The target is a carboxymuconolactone decarboxylase family protein from Staphylococcaceae.

Target sequence: MLSKFMSKIASFLKMNNRFNYFKINQKYMALILDLERVVNKTSIDKGLRELIKLRCSQINGCTYCQNLHQKKSEKFKIDSNKIQDLANFNESKLYNEKEKAALQLAEKLTYLNSKINDKDYEAVLKYYTQEEYFEIVMIINQVNLWNRISIASGNK

Starting nanobody, numbered sequentially along its chain: DVQLVESGGGLVQPGGSLRLSCVASGFTFSESIMGWVRQAPGKGLEWVSYILDPRFINYADSVEGRFAISRDNAKNTLYLQMNRLKPEDTAVYYCAKEYFYGEDMGVQYADIAGQGTQVTVSS

The predicted pose of the binder on its target:
């Protein structure tokens, strides 16, 4: 009983990376997890949140993050064709204009040297309130934060 | 040697309450994030809650508003107050040292966990 128990727990504890970011500095992890909790309770549709996170992970080349958000998108019952079209969302009939506006913002805020001018801002406000715009920005920031930690630690 | 000893489980009717305790030894309890994880029959491990200090407390959506995690650093003891219990709360509850859960991390992490205490909610 005990050894079977410890064996199951031990496999759950294992991480395949350069360092254990859960243990290096728990205060940072606590704050990052609090941010995640807030982000995951925003008014933005949870399916769209996951598509934003997956797209940012694709752009940043985080294979670990892509696999994770792919699985979460499937868990949320997002159409597999929609997930497959994500990198080409601008030309996809599976995405409506409200979704495209959020994903365009995600791309601009994820690429280095991206610029957001008043026209870009106003285009998003056609579909979202100012509060929702900020919530989308925070979703993008939160996933980019995890992408960087995952990449820097060599997560696989 | 790190030891975590859970207690306070039992049989309770739906709507009832239980308070779980976890006495810790072998490490600096006050500096560790502590948590509760549970395993229902035939299911994987499911995160419940974790705490560093009163300002850094998190709950799974399924228990938020019903469960309250707390700690007494002077007694090296972690607590879980479980109210308005439901049949789906039936599980073995484990106390975990340095426990974290993040959806966007893709993994639950714990350094070590106790042997667990059984909670059964049935009418």
């Amino acid at each position: 009983m005990l050894s079977k128990f410890m064996s199951k727990i031990a496999s759950f504890l294992k991480m395949n990376n350069r360092f254990n970011y859960f243990k290096i500095n728990q205060k940072y992890m606590a704050l990052i997890l609090d941010l995640e909790r807030v982000v995951n309770k925003t008014s933005i549709d949870k399916g769209l949140r996951e598509l934003i996170k997956l797209r940012c992970s694709q752009i940043n080349g985080c294979t670990y993050c892509q696999n994770l958000h792919q699985k979460k998108s499937e868990k949320f019952k997002i159409d597999s064709n929609k997930i497959q079209d994500l990198a080409n969302f601008n030309e996809s009939k599976l995405y409506n204009e409200k979704e495209k506006a959020a994903l365009q913002l995600a791309e601009k805020l994820t690429y280095l040297n991206s610029k957001i001018n008043d026209k870009d801002y106003e285009a998003v406000l056609k579909y979202y309130t100012q509060e929702e715009y900020f919530e989308i920005v925070m979703i993008i920031n939160q996933v980019n934060l995890w992408n960087r930690i995952s990449i820097a630690s060599g997560n696989k | 040697d790190v030891q975590l000893v859970e207690s306070g489980g039992g049989l309770v009717q739906p709507g009832g309450s239980l308070r779980l305790s976890c006495v810790a030894s072998g490490f600096t309890f006050s500096e560790s994030i502590m948590g509760w994880v549970r395993q229902a029959p035939g299911k994987g491990l499911e995160w419940v809650s974790y705490i560093l200090d009163p300002r850094f407390i998190n709950y799974a959506d399924s228990v938020e508003g019903r469960f309250a995690i707390s700690r007494d650093n002077a007694k090296n003891t972690l607590y879980l107050q479980m109210n308005r219990l439901k049949p789906e709360d039936t599980a073995v509850y484990y106390c975990a040292k340095e426990y974290f859960y993040g959806e966007d991390m893709g993994v639950q992490y714990a350094d070590i966990a106790g042997q667990g205490t059984q909670v059964t909610v049935s009418s």

All structures and effects on binding described here are computed predictions, not measurements.

Round 1 changes the binder's Met105 to Leu and Val107 to Leu. The starting design, our current lead, has no reliable placement on the target, so its contacts are unknown. The variant is expected to bind on par with it. These conservative hydrophobic substitutions leave the placement unresolved and are not kept.

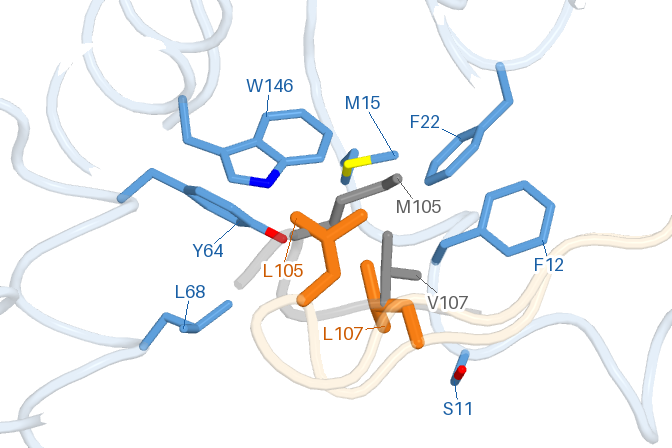
Met105 to Leu and Val107 to Leu, with old side chains gray, new ones orange, and target residues including Phe12, Phe22 and Trp146 blue. Each close-up shows one of several predicted models, with close polar atoms joined by dashes; the discussion ignores those that don't recur across predictions.

Round 2 changes Glu98 to Leu and Met105 to Tyr, removing a charge and adding an aromatic ring. Adding this pair to the binder should make predicted binding weaker. There is no dependable structure to explain why, and the current lead stays.

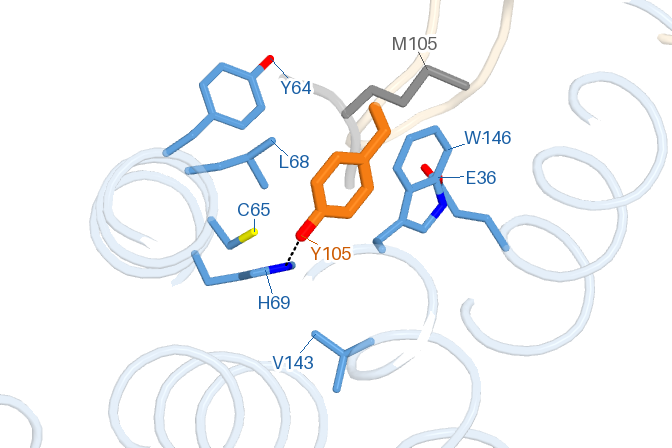
Met105 to Tyr, with target residues including Tyr64, Leu68 and Trp146.

Round 3 changes Asp104 to Trp and Asp111 to Trp. Against the target, the variant is predicted to perform worse than the current lead. Either lost charge or added bulk could be responsible, but the complex remains too uncertain to tell.

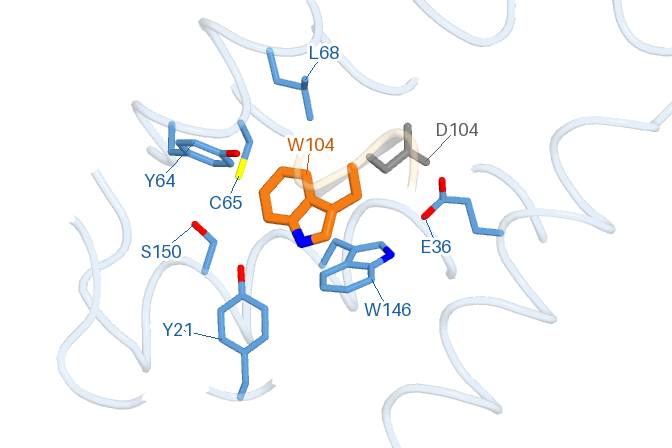
Asp104 to Trp, with target residues including Tyr21, Glu36 and Trp146.

Round 4 changes Phe56 to Ser and Gln108 to Lys, removing a ring and adding a positive charge. The variant is expected to bind about as well as the current lead. It finds no convincing placement either, and is set aside.

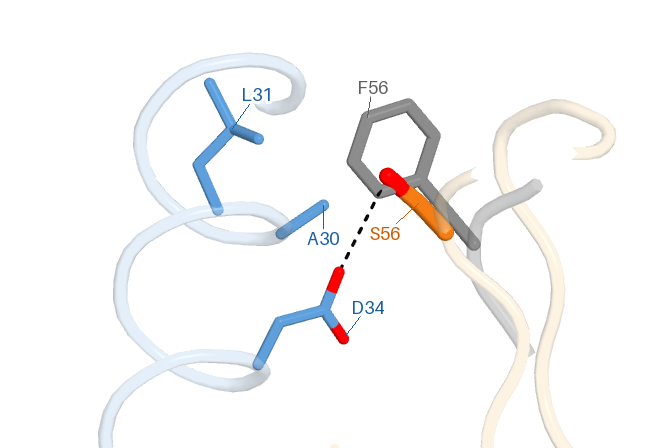
Phe56 to Ser, with the target's Ala30, Leu31 and Asp34.

Round 5 changes Gln108 to Glu and Asp111 to Thr, in effect moving a negative charge along the loop. This should make modelled binding no different. The contacts are still undefined, and the current lead stands.

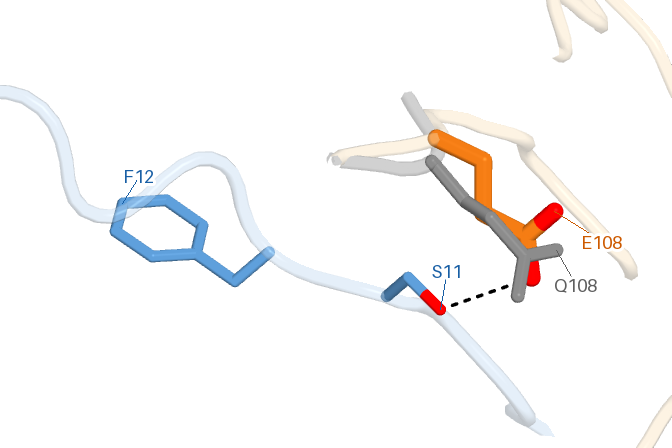
Gln108 to Glu, with the target's Ser11 and Phe12.

Round 6 changes Tyr50 to Arg and Ala110 to Ile, trading an aromatic ring for a charge and enlarging a small side chain. The variant is modelled to perform worse than the current lead, with no trustworthy contacts to suggest a cause.

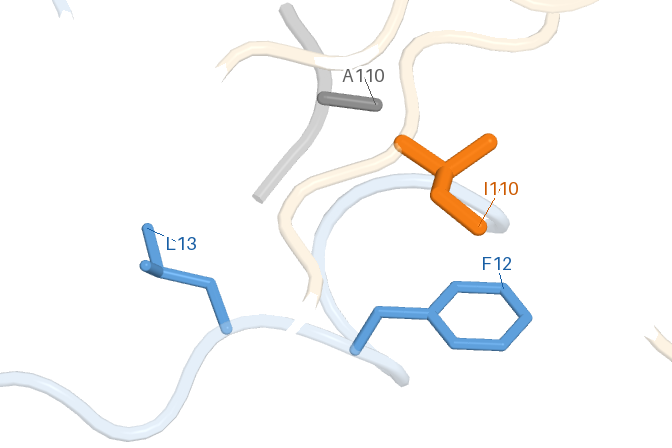
Ala110 to Ile, with the target's Phe12 and Leu13.

Round 7 changes Glu103 to Tyr and Asp104 to Trp. The variant is predicted to bind more weakly than the current lead, and its placement is uncertain. Both variants carrying Trp104 have now lost ground, which casts suspicion on that substitution without isolating it.

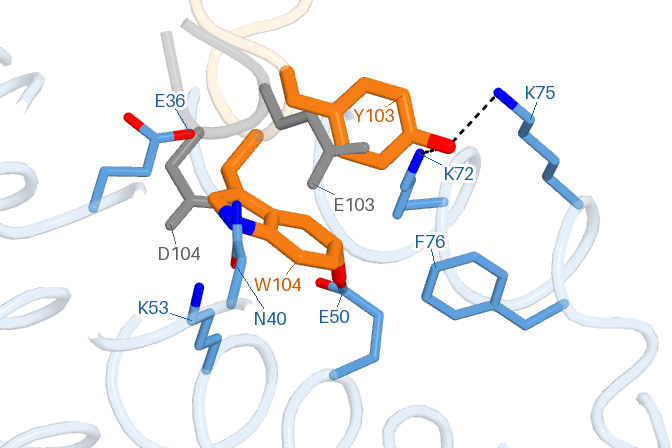
Glu103 to Tyr and Asp104 to Trp, with target residues including Glu36, Lys53 and Lys72.

Round 8 changes Gly102 to Phe and Glu103 to Lys. Adding these is expected to leave binding much the same. The extra bulk and reversed charge do not settle the binder on the target, so the starting design remains the current lead.

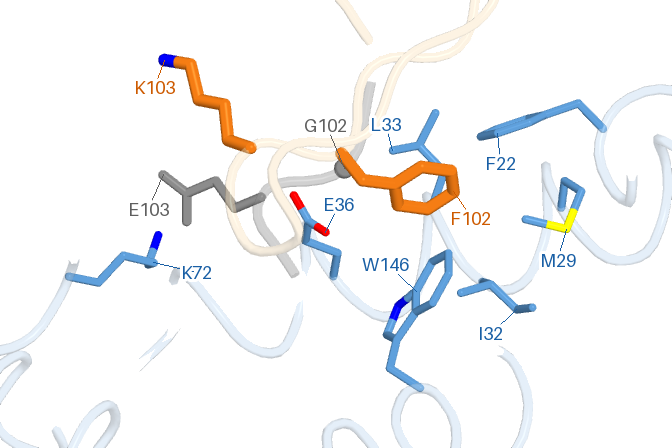
Gly102 to Phe and Glu103 to Lys, with target residues including Leu33, Glu36 and Lys72.

Round 9 changes Leu52 to Tyr and Phe56 to Ser, again at positions without known contacts. Against the target, the variant is predicted to perform far better, and it becomes the current lead.

The binder now has a well-defined placement. Tyr52 lies against Gln26, Lys27 and Ala30 on a target helix, while Ser56 hydrogen-bonds to the target's Asp34. A broad ring plausibly suits the surface around a small alanine, and a short hydroxyl suits the acid farther along. Ser56 brought no gain alongside Lys108 in round 4, so Tyr52 or the combination probably matters, though Tyr52 is not tested alone.

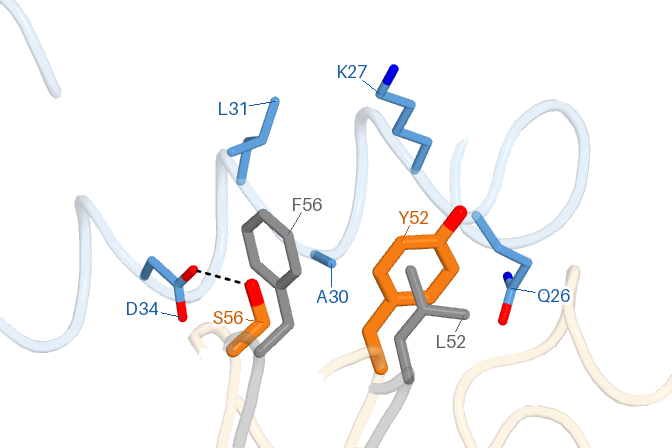
Leu52 to Tyr and Phe56 to Ser, with target residues including Gln26, Lys27, Ala30 and Asp34.

Round 10 changes Glu31 to Lys and Gly102 to Ser. Glu31 only grazes the target's Gln26, and Gly102 has little contact with its Leu33 and Glu36. Adding the pair is predicted to make binding tighter, and both substitutions join the current lead.

Lys31 stays at the margin, but Ser102 hydrogen-bonds to the target's Glu36. Elsewhere, the binder's Asn58 gains hydrogen bonds to the target's Asp34 and Arg37. Serine may help by offering a hydroxyl and making the loop less flexible, although a contribution from Lys31 cannot be excluded.

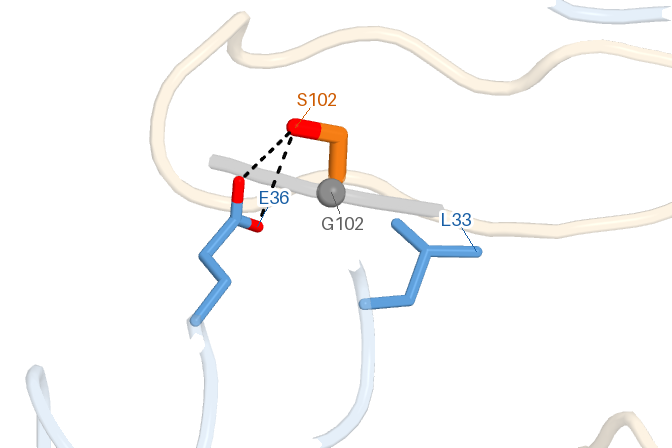
Gly102 to Ser, with the target's Leu33 and Glu36.

Round 11 changes Asn58 to Trp and Tyr109 to Arg. Asn58 makes the hydrogen bonds just described, and Tyr109 rests against the target's Ile9 and Lys23. The variant is expected to bind more weakly and is dropped.

Trp58 covers the target's Ala30, Leu33, Asp34 and Arg37 but loses the hydrogen bonds. Arg109 moves to the target's Phe12, and the binder's Gln108 meets the target's Phe22. The new packing apparently fails to repay the lost polar bonds, the lost tyrosine contacts, or both.

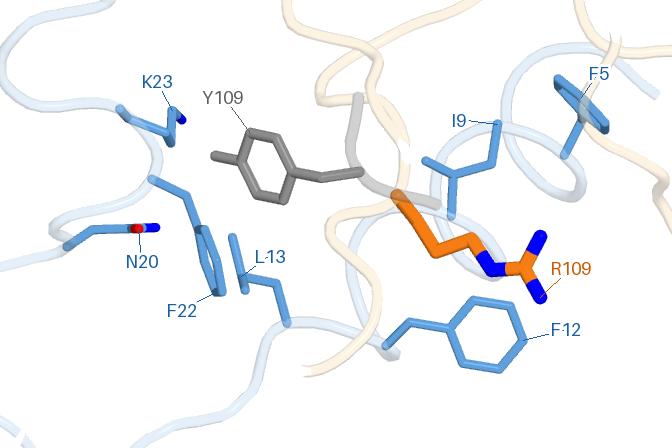
Tyr109 to Arg, with target residues including Ile9, Phe12 and Lys23.

Round 12 changes Glu98 to Arg and Glu103 to Arg. Glu98 forms a salt bridge with the target's Lys23, while Glu103 has backbone hydrogen bonds with the target's Glu36 and Lys72. The variant is computed to perform worse than the current lead.

Arg103 preserves the backbone bonds, but Arg98 brings a positive charge close to Lys23. The binder's Asn58 also loses its hydrogen bonds, while its Tyr94 and Ala113 gain contact with the target's Met6. Turning attraction into repulsion at position 98 is a likely cause, though the pair does not isolate it.

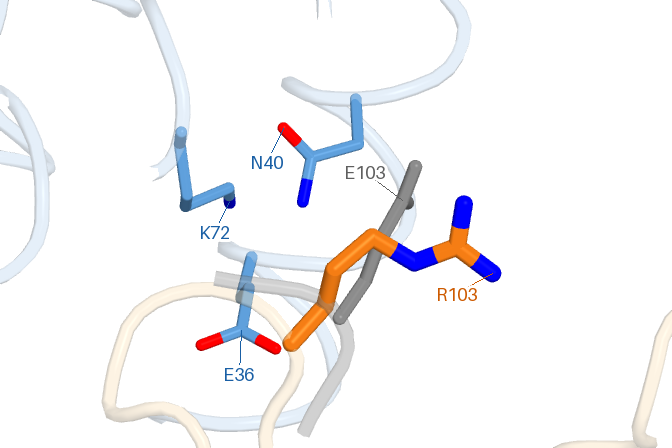
Glu103 to Arg, with the target's Glu36, Asn40 and Lys72.

Round 13 changes Glu103 to Asp and Tyr109 to Arg, revisiting those backbone bonds and the tyrosine's contacts with the target's Ile9 and Lys23. The variant is predicted to show weaker binding than the current lead.

Asp103 keeps the backbone bonds and adds a salt bridge to the target's Lys72. Arg109 lies against the target's Phe12 and Phe22, with its charge near that of Lys23. Both Arg109 variants fall behind, which suggests that this hydrophobic patch bordered by lysine prefers tyrosine.

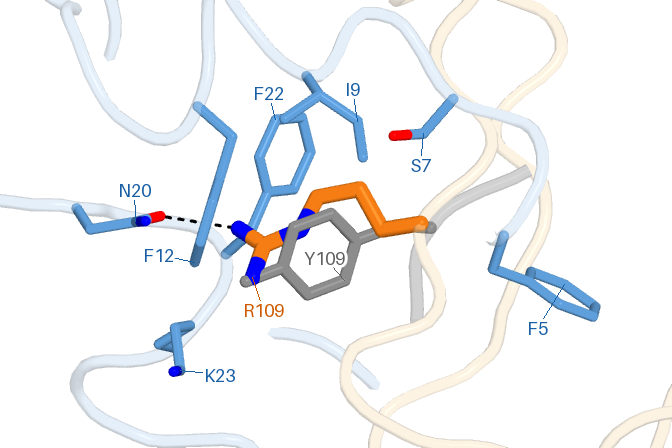
Tyr109 to Arg, with target residues including Phe12, Phe22 and Lys23.

Round 14 changes Ser32 to Tyr and Phe100 to Val. Ser32 just brushes the target's Gln26, and Phe100 sits against its Phe22. Together these are expected to weaken binding, so neither is kept. Tyr32 makes fuller contact with Gln26, and Val100 still reaches Phe22. The contacts do not explain the decline, though valine may be a poorer partner for an aromatic ring.

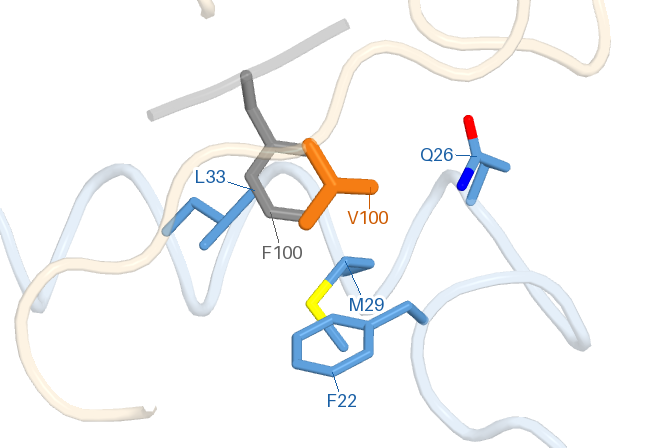
Phe100 to Val, with the target's Phe22, Gln26, Met29 and Leu33.

Round 15 changes Asn58 to Gly and Ala110 to Pro. Asn58 bonds to the target's Asp34 and Arg37, while Ala110 scarcely reaches its Phe5 and Met6. The variant is predicted to perform on par with the current lead, which is retained.

The binder shifts on the target, and Gly58 keeps only a faint contact with Arg37. Pro110 and Met105 gain backbone hydrogen bonds to the target's Ser7 and Tyr21, respectively. Gln108 meets the target's Phe22, while Tyr109 leaves the target's Lys23. The gains and losses may roughly cancel.

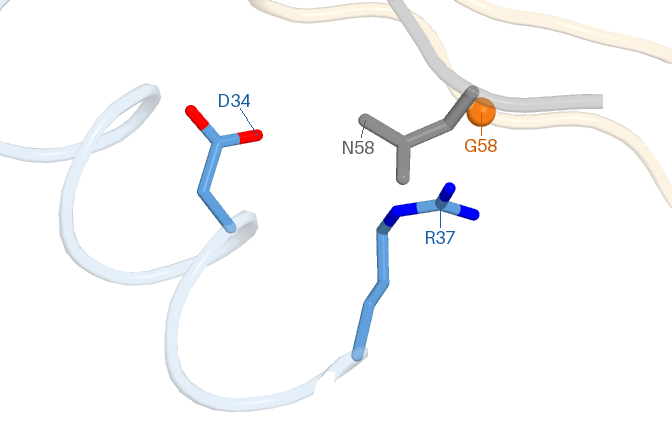
Asn58 to Gly, with the target's Asp34 and Arg37.

Round 16 changes Ser56 to Lys and Asp104 to Tyr. Ser56 hydrogen-bonds to the target's Asp34. Asp104 forms salt bridges with the target's Lys53 and Lys72, a hydrogen bond with Asn40 and a backbone bond with Glu36, despite the nearby negative charges of Glu36 and Glu50. The variant is expected to bind far more weakly than the current lead.

It can no longer be placed reliably, so its contacts are unknown. Tyrosine cannot supply the salt bridges, and lysine may be too long for serine's site. Either or both could underlie the loss.

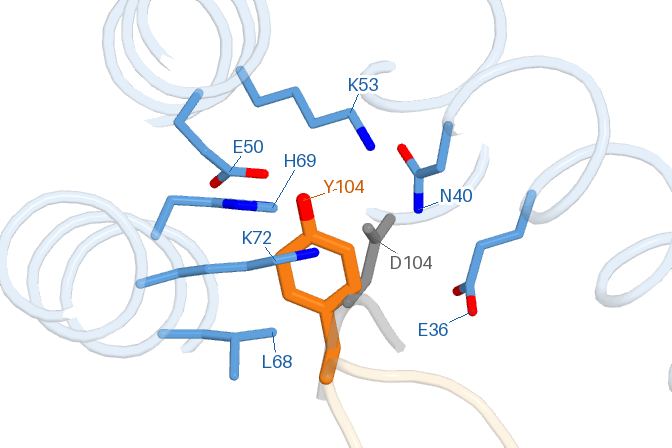
Asp104 to Tyr, laid onto the current lead's pose, with target residues including Asn40, Lys53 and Lys72.

The best design overall carries Glu31 to Lys, Leu52 to Tyr, Phe56 to Ser and Gly102 to Ser. Its interface is confidently modelled, and its predicted binding is far better than that of the start.

Final sequence: DVQLVESGGGLVQPGGSLRLSCVASGFTFSKSIMGWVRQAPGKGLEWVSYIYDPRSINYADSVEGRFAISRDNAKNTLYLQMNRLKPEDTAVYYCAKEYFYSEDMGVQYADIAGQGTQVTVSS

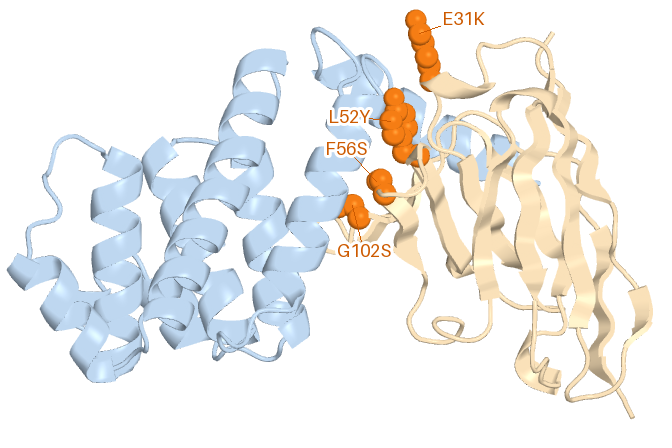
The whole final complex, with the target pale blue, the binder pale orange and the side chains that differ from the start as orange spheres.

The predictions favor a binder that combines hydrophobic packing with compact polar side chains along the target's helical face from Gln26 to Arg37. The binder's Ile33, Tyr50 and Tyr52 supply the packing. Its Ser56, Asn58 and Ser102 supply hydrogen bonds around the target's Asp34, Glu36 and Arg37, although the loss of Asn58 is tolerated alongside Pro110.

In the binder's long loop, the predictions favor acids at 98, facing the target's Lys23, and at 104, facing its Lys53 and Lys72. Large hydrophobic residues complete the modelled interface: Phe100 against the target's Phe22, Met105 against its Tyr21 and Trp146, and Tyr109 against its Ile9 and Lys23. Position 103 keeps its backbone bonds with Glu, Asp or Arg.

The predictions argue against positive charge near the target's Lys23, bulky aromatics at binder position 104, and possibly lysine at 56, tryptophan at 58 or a smaller residue at 100. Because every round pairs its substitutions, each of these single-position preferences remains an inference.